Engineer: The target is the bacterial transcription factor FapR: MSGKIVKKTERHRLLLEAIQKNPFITDEELAEILQVSIPTIRLDRLELSIPEVRKRTREMASHFFGVSQSLGAQEIVGEIIEIEPGKRGLSLLETDQSMCLQKCNIIRGHIIFAQANSLANAIVDVQVALTGKTEFTFLRTVRAGEKLIAKAQVLEKKGHRFFIEVVVRSKEEIVAKGIFVIHGMTLEMANYLKLLKDEE

The starting binder is: SPEVDRMMDMAIDVLEFLMQLGEDASEAVHQKLRKILNMLYEVDDSDDDDRRERILNQVKELMQETVQDIFQEMAENQ

A model of the two together, with the target as the first chain:
Amino acid sequence: MSGKIVKKTERHRLLLEAIQKNPFITDEELAEILQVSIPTIRLDRLELSIPEVRKRTREMASHFFGVSQSLGAQEIVGEIIEIEPGKRGLSLLETDQSMCLQKCNIIRGHIIFAQANSLANAIVDVQVALTGKTEFTFLRTVRAGEKLIAKAQVLEKKGHRFFIEVVVRSKEEIVAKGIFVIHGMTLEMANYLKLLKDEE
Amino acid sequence: SPEVDRMMDMAIDVLEFLMQLGEDASEAVHQKLRKILNMLYEVDDSDDDDRRERILNQVKELMQETVQDIFQEMAENQ
């Protein structure tokens, strides 16, 4: 132990500060930093009404850190789990029978494409994103009930053009992947071009 | 003037965007983009702020037209 003595009130303040600085910090890391047992950290979180790291991460991705600058939630196919604007993103699509071909238990390809395309648009760090050219490959069929994780990565930005790779997985298996060329513009540019909706 | 300089900066940014968006567009679109580029060179070479502003307003209108041309061609290629 470092010989530093911390009252519960001060420990709670340090714990809140540590979580605010690093929302991904684990109970194990907190226990090491604050020089207390892991159970002590768990009791502190209970008293402070702080969820465990897994739940904090989900809540942060949906409300504060993971917000798309270009798309609203209703424009995204699936659910955004995490976005780092201009860099990467992660989305989840839970499939069901309504997404299948009429005659067989195979998820329609455009549903999988829409998950990938909307995520690629969602991760650009400007307010307007337009899909240009795409190359997208379906590597296997997907059945209703599979959960699809799409991971998007900005490979390169050249001026206003983003080259984005999206890989879609079910469990550990890649089911589709592609490259999306996305054209981004600011609201100022869109206004200059008369592309914005009238909304006084 | 500072206002005219800001208009020029915006025009250059928008032209770059349109050149990238319309890279695969028709020769007609590329000719409009080249015309816009030449007009911006003319602004850069001028010391007359009234003339610079007039040209920049004409560029803005032409770029608004050009983006619509590009969108039209994208729709026709579906």

Analyst: All structures here are modeled, and every effect on binding is a prediction, not a measurement.

Engineer: Do A11L in the binder's first helix and M63V in its third together reduce binding?

Analyst: Yes, predicted binding falls sharply. Originally Ala11 grazes the target's Tyr192 and Met63 rests against it. The variant has no reliable pose, so its contacts can't be read. The starting design remains the running best.

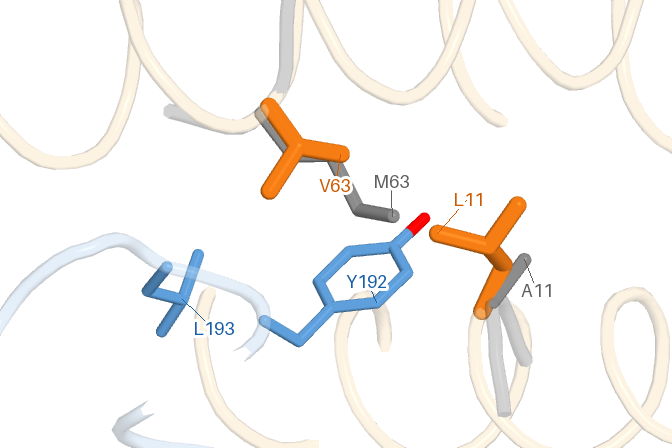
A11L and M63V near the target's Tyr192 and Leu193, with old side chains gray, new ones orange and target residues blue. Throughout, dashed lines are the polar contacts of just the one model drawn; some don't hold up in repeat predictions, and the text doesn't count them.

Engineer: Would A11L alone hurt the binder's grip?

Analyst: Yes, it is predicted to weaken it greatly. Leu11 presses against the target's Tyr192, while the binder's Val14 loses that ring. The extra bulk may disturb the neighboring fit, so Ala11 stays.

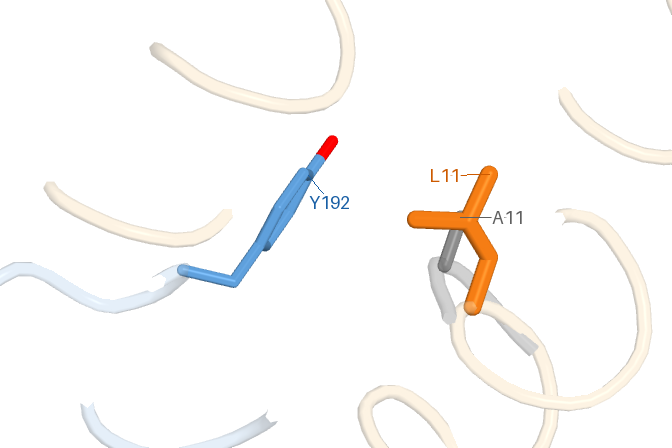
A11L beside the target's Tyr192.

Engineer: Imagine a version with F17N in the first helix and Q68T in the third. How would its affinity compare?

Analyst: Predicted affinity is lower, and both are dropped. Phe17 lies across the target's His160, His183, Gly184, Met185, Met189 and Leu193. Asn17 adds hydrogen bonds there but loses Leu193, while Thr68 gives up a faint touch on the target's Leu195. Polar bonds may poorly replace a buried ring, though neither mutation is isolated.

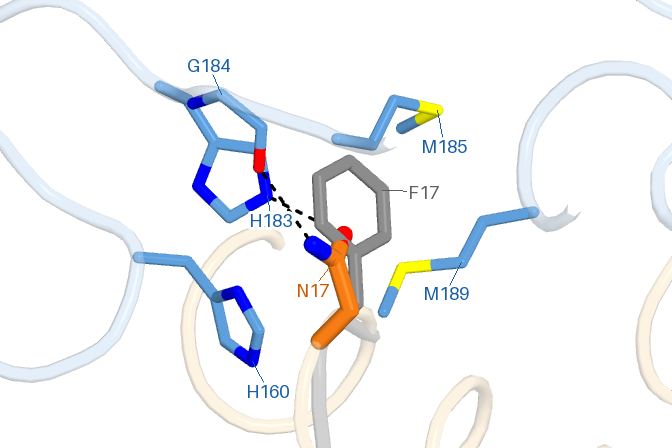
F17N among the target's His160, His183, Gly184, Met185 and Met189.

Engineer: Is the M63A variant a stronger binder than the running best?

Analyst: No, it is predicted to be equivalent, so Met63 stays. Ala63 only brushes the target's Tyr192 and Leu193, and the binder's Leu18 loses Leu193. Methionine's packing against Tyr192 seems dispensable.

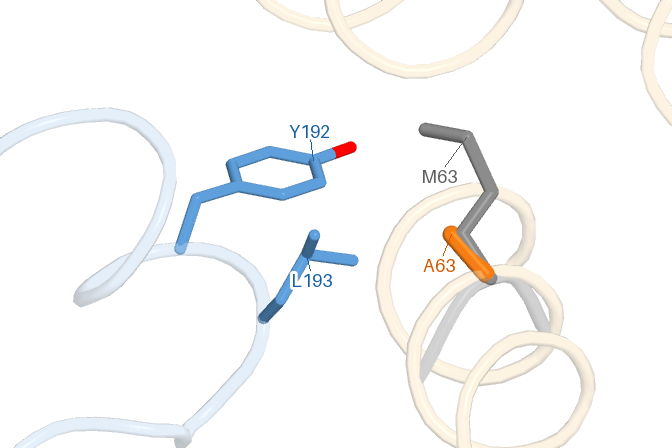
M63A near the target's Tyr192 and Leu193.

Engineer: Does L21F, in the first helix, reduce binding?

Analyst: No, predicted binding holds. Phe21 keeps leucine's contact with the target's His183 and also reaches Leu130. A ring apparently fits without adding anything, and Leu21 stays.

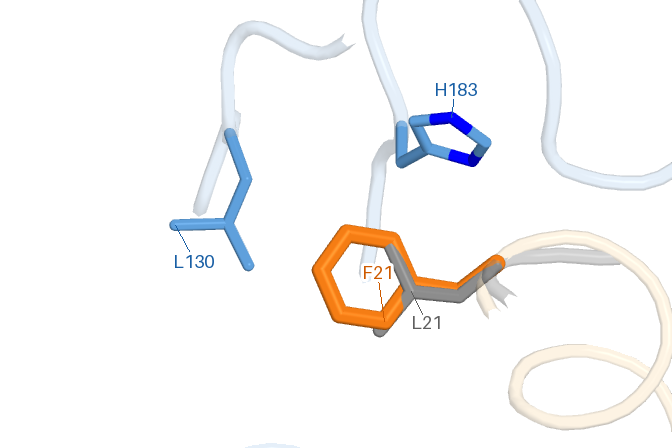
L21F with the target's Leu130 and His183.

Engineer: Would D24R, in the loop after that helix, hurt the grip?

Analyst: Yes, it should weaken binding, and it is rejected. Asp24 forms a salt bridge with the target's Lys133. Arg24 puts a positive charge beside that lysine, probably turning attraction into repulsion.

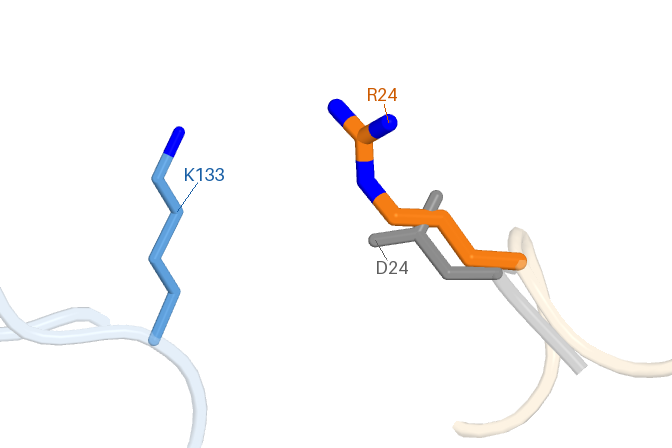
D24R beside the target's Lys133.

Engineer: Suppose the only difference is L21I. How does affinity compare?

Analyst: It is predicted to be far lower, so Leu21 stays. Ile21 still meets the target's His183. The binder's Leu18 loses Leu193, but that also happens harmlessly with M63A, so contacts don't explain the drop. Branching next to the backbone, which leucine and phenylalanine lack, may fit badly here.

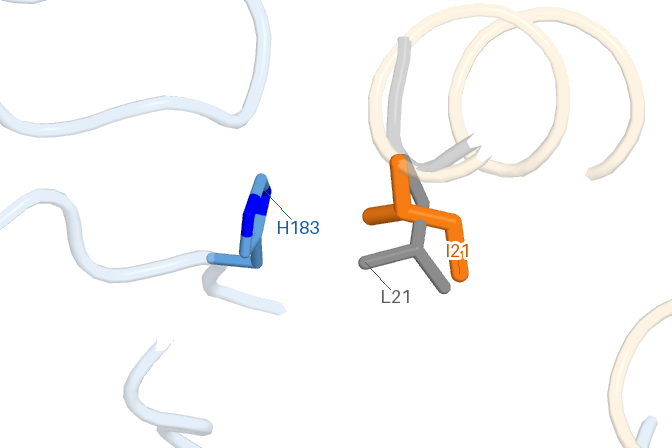
L21I against the target's His183.

Engineer: Is a variant with Q20E in the first helix and E27P in the second a stronger binder?

Analyst: Yes, it is predicted to be stronger and becomes the running best. Gln20 hydrogen-bonds to the backbone of the target's Lys158 and His160. Glu20 loses the Lys158 bond but lies along Gly159, His160 and Arg161, bonding to the backbone of the latter two. Acid plausibly suits this basic loop. Position 27 has no lasting target contact either way, but proline could affect the fold, so the credit can't be divided.

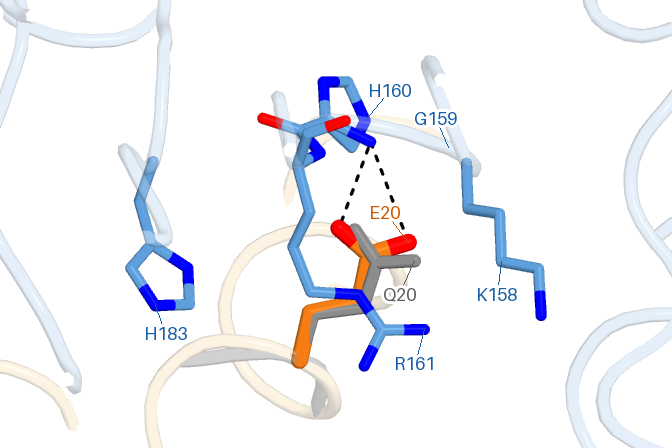
Q20E beside the target's Lys158, Gly159, His160 and Arg161.

Engineer: Do E16M in the first helix and E23W in the following loop reduce binding?

Analyst: Yes, predicted binding falls, and neither is kept. Met16 touches the target's Leu46 and His160 as Glu16 does, but Trp23 gives up Glu23's salt bridge to the target's Arg161 and finds no stable partner. That loss is a likely cause, though this step can't isolate it.

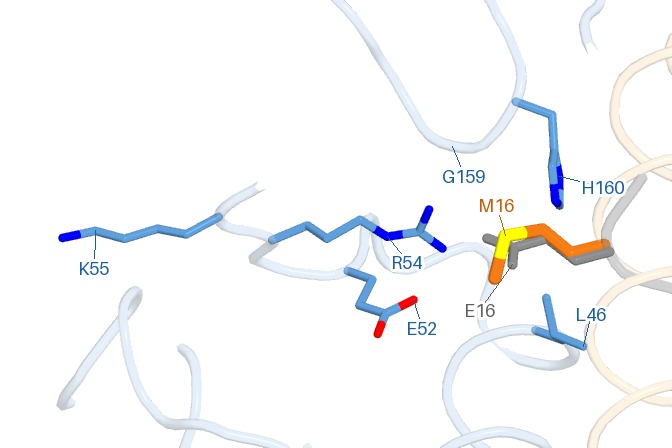
E16M near the target's Leu46 and His160.

Engineer: Would A11D with Q64R, in the third helix, hurt the grip?

Analyst: Yes, the pair is expected to weaken binding and is discarded. Asp11 gains a hydrogen bond to the target's Tyr192, while the binder's Met10 loses Met189. Arg64 preserves glutamine's bond to the Tyr192 backbone and its contacts with Leu193 and Lys194, but brings like charge near that lysine. Crowding or repulsion could be responsible.

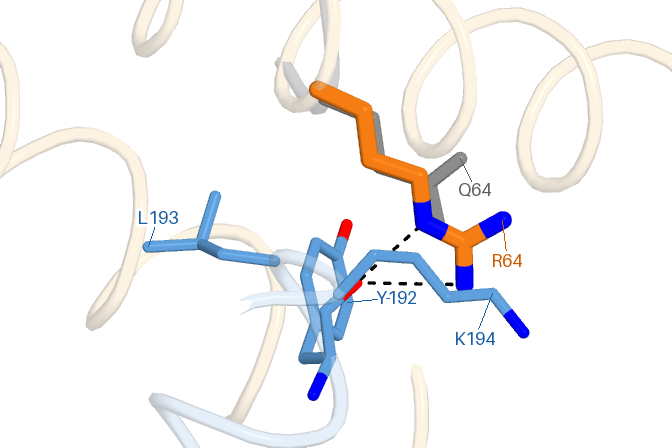
Q64R by the target's Tyr192, Leu193 and Lys194.

Engineer: Picture the running best with only V59N, in the third helix. How would affinity compare?

Analyst: Predicted affinity is roughly unchanged, and Val59 stays. It only skims the target's Tyr192, so Asn59 probably loses little by letting go.

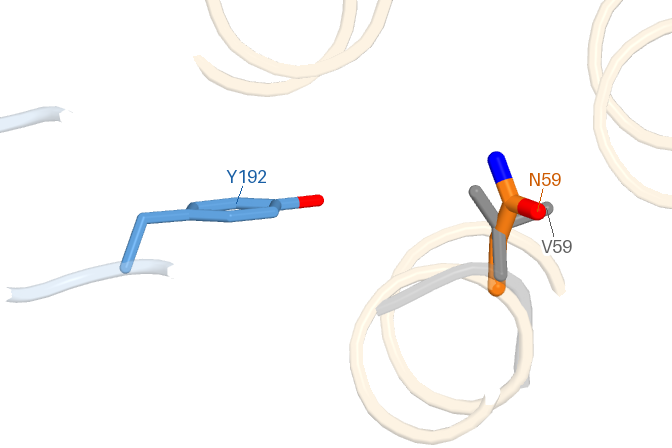
V59N near the target's Tyr192.

Engineer: Is the E16W variant a stronger binder?

Analyst: No, it is modeled as equivalent and isn't adopted. Trp16 keeps the target's Leu46 and His160 and adds Gly159, yet the broader contact brings no evident benefit.

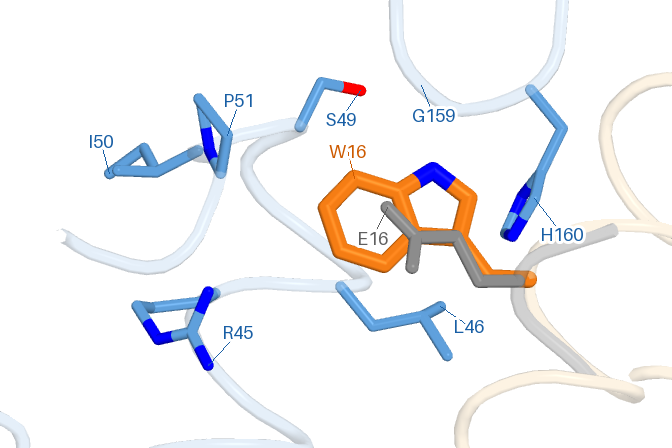
E16W near the target's Leu46, Gly159 and His160.

Engineer: Does D24E reduce binding?

Analyst: No, predicted binding holds, and Asp24 stays. The longer acid still pairs with the target's Lys133. The binder's Glu20 loses its bond to the target's Arg161 backbone at no apparent cost.

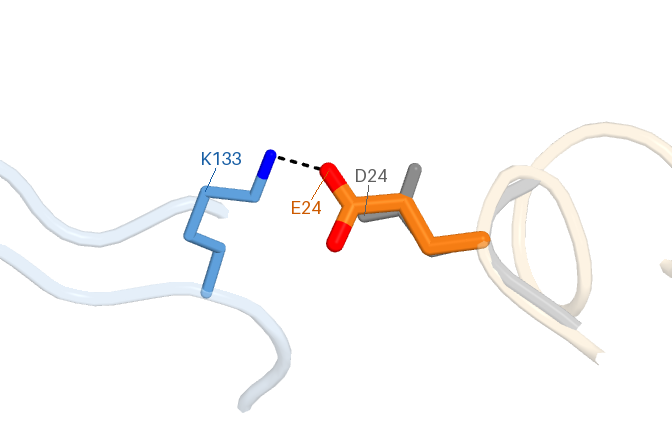
D24E beside the target's Lys133.

Engineer: Would E16Q hurt the grip?

Analyst: No, it is predicted to improve it, giving a new running best. Gln16 keeps the target's His160 but leaves Leu46. The binder's Glu20 loses its bond to the target's Arg161 backbone, though it forms a salt bridge with that arginine in this design. The contacts don't clearly explain the gain, and removing the charge can't be the whole reason, since neutral tryptophan brings none.

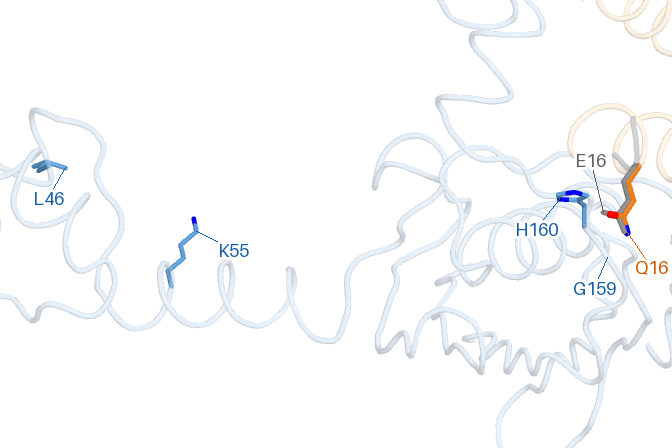
E16Q near the target's Leu46 and His160.

Engineer: Imagine E20Q and L21P together. How would affinity compare?

Analyst: It is predicted to be much lower, and both are rejected. The pose shifts. Gln20 bonds to the target's Lys157 instead of pairing with Arg161, and Pro21 trades His183 for a backbone bond with Gly159. The binder's Met10 loses Glu188 and Met189, and its Asp13 loses the bond to His160. Proline may distort the helix, but the lost charge could also matter.

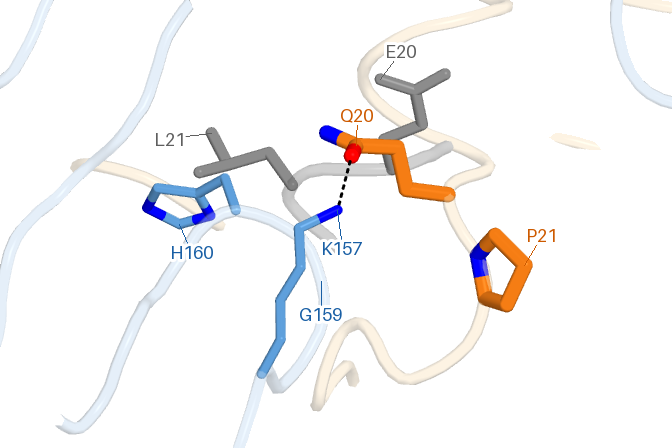
E20Q and L21P near the target's Lys157, Gly159 and His160.

Engineer: Is the S46E variant, changed in a binder loop, a stronger binder?

Analyst: No, predicted binding is equivalent, so Ser46 stays. Neither side chain engages the target consistently, which probably explains the indifference.

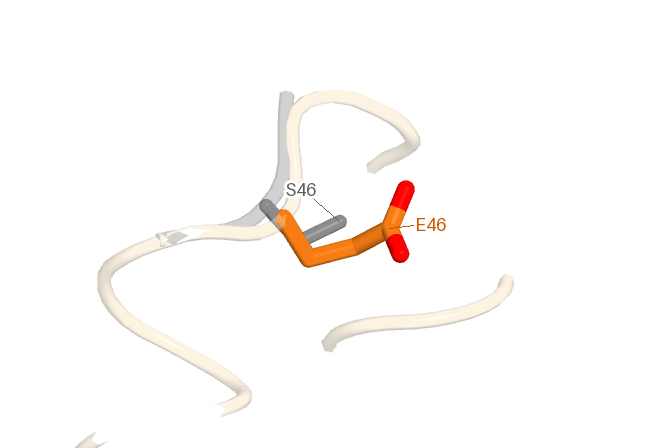
S46E, with no target residue close enough to be drawn.

Engineer: Does E20D reduce binding?

Analyst: Yes, it is predicted to, so Glu20 stays. Asp20 retains the salt bridge to the target's Arg161 and the bond to the His160 backbone, but no longer nestles against Gly159 and His160. Reach seems to matter as well as charge.

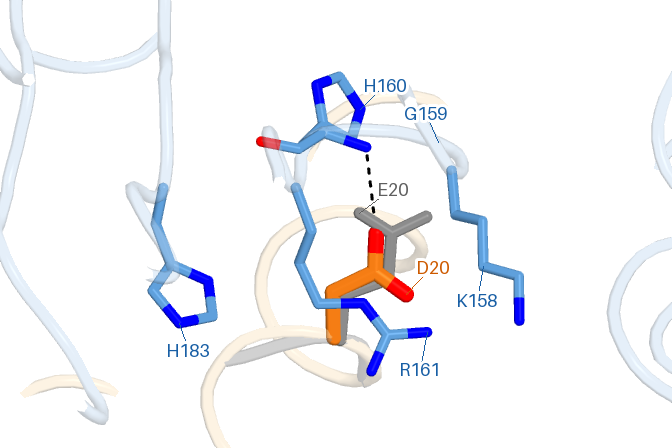
E20D beside the target's Gly159, His160 and Arg161.

Engineer: Would L18M, in the first helix, with D24Y hurt the grip?

Analyst: No, predicted binding holds steady, and neither is carried forward. Met18 has only a glancing hold on the target's Leu193, and Tyr24 abandons the salt bridge to Lys133. That bridge looks optional, suggesting that D24R suffers mainly from repulsion.

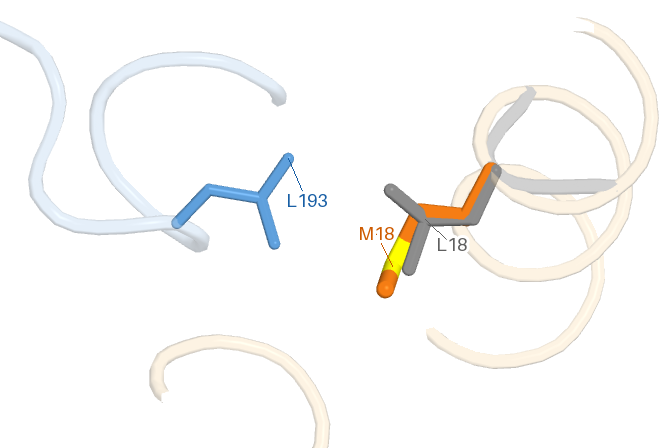
L18M beside the target's Leu193.

Engineer: Which design is best overall?

Analyst: The one carrying E16Q, Q20E and E27P. It has a confidently modeled interface and is predicted to bind far better than the start: SPEVDRMMDMAIDVLQFLMELGEDASPAVHQKLRKILNMLYEVDDSDDDDRRERILNQVKELMQETVQDIFQEMAENQ

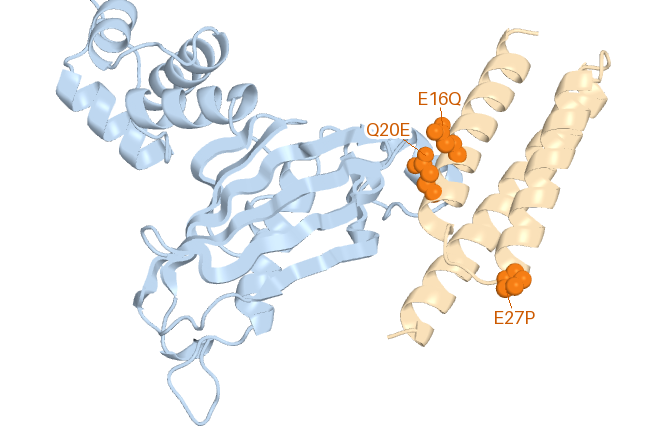
The whole final complex, with the target pale blue, the binder pale orange and side chains that differ from the start as orange spheres.

Engineer: What does this target want from a binder?

Analyst: The predictions favor a hydrophobic face over the target's Met189, Tyr192 and Leu193, supplied by the binder's Met10, Val14, Phe17 and Val67, with Phe71 covering the target's Leu130 and Leu195. Of these, only Phe17 is varied, and never alone. They also favor small alanine at binder position 11, and leucine or phenylalanine at 21 against the target's His183.

Along the target's loop from Gly159 to Arg161, they favor glutamine at binder position 16 and glutamate rather than aspartate at 20, a residue that arrives together with Pro27. Keeping an acid at 23 for the target's Arg161 looks prudent. Binder positions 46, 59 and 63 tolerate the single substitutions tried.

The predictions argue against leucine at binder position 11, isoleucine at 21 and positive charge at 24, facing the target's Lys133. On the weaker evidence of paired mutations, they also discourage asparagine at 17, proline at 21 and arginine at 64, beside the target's Lys194.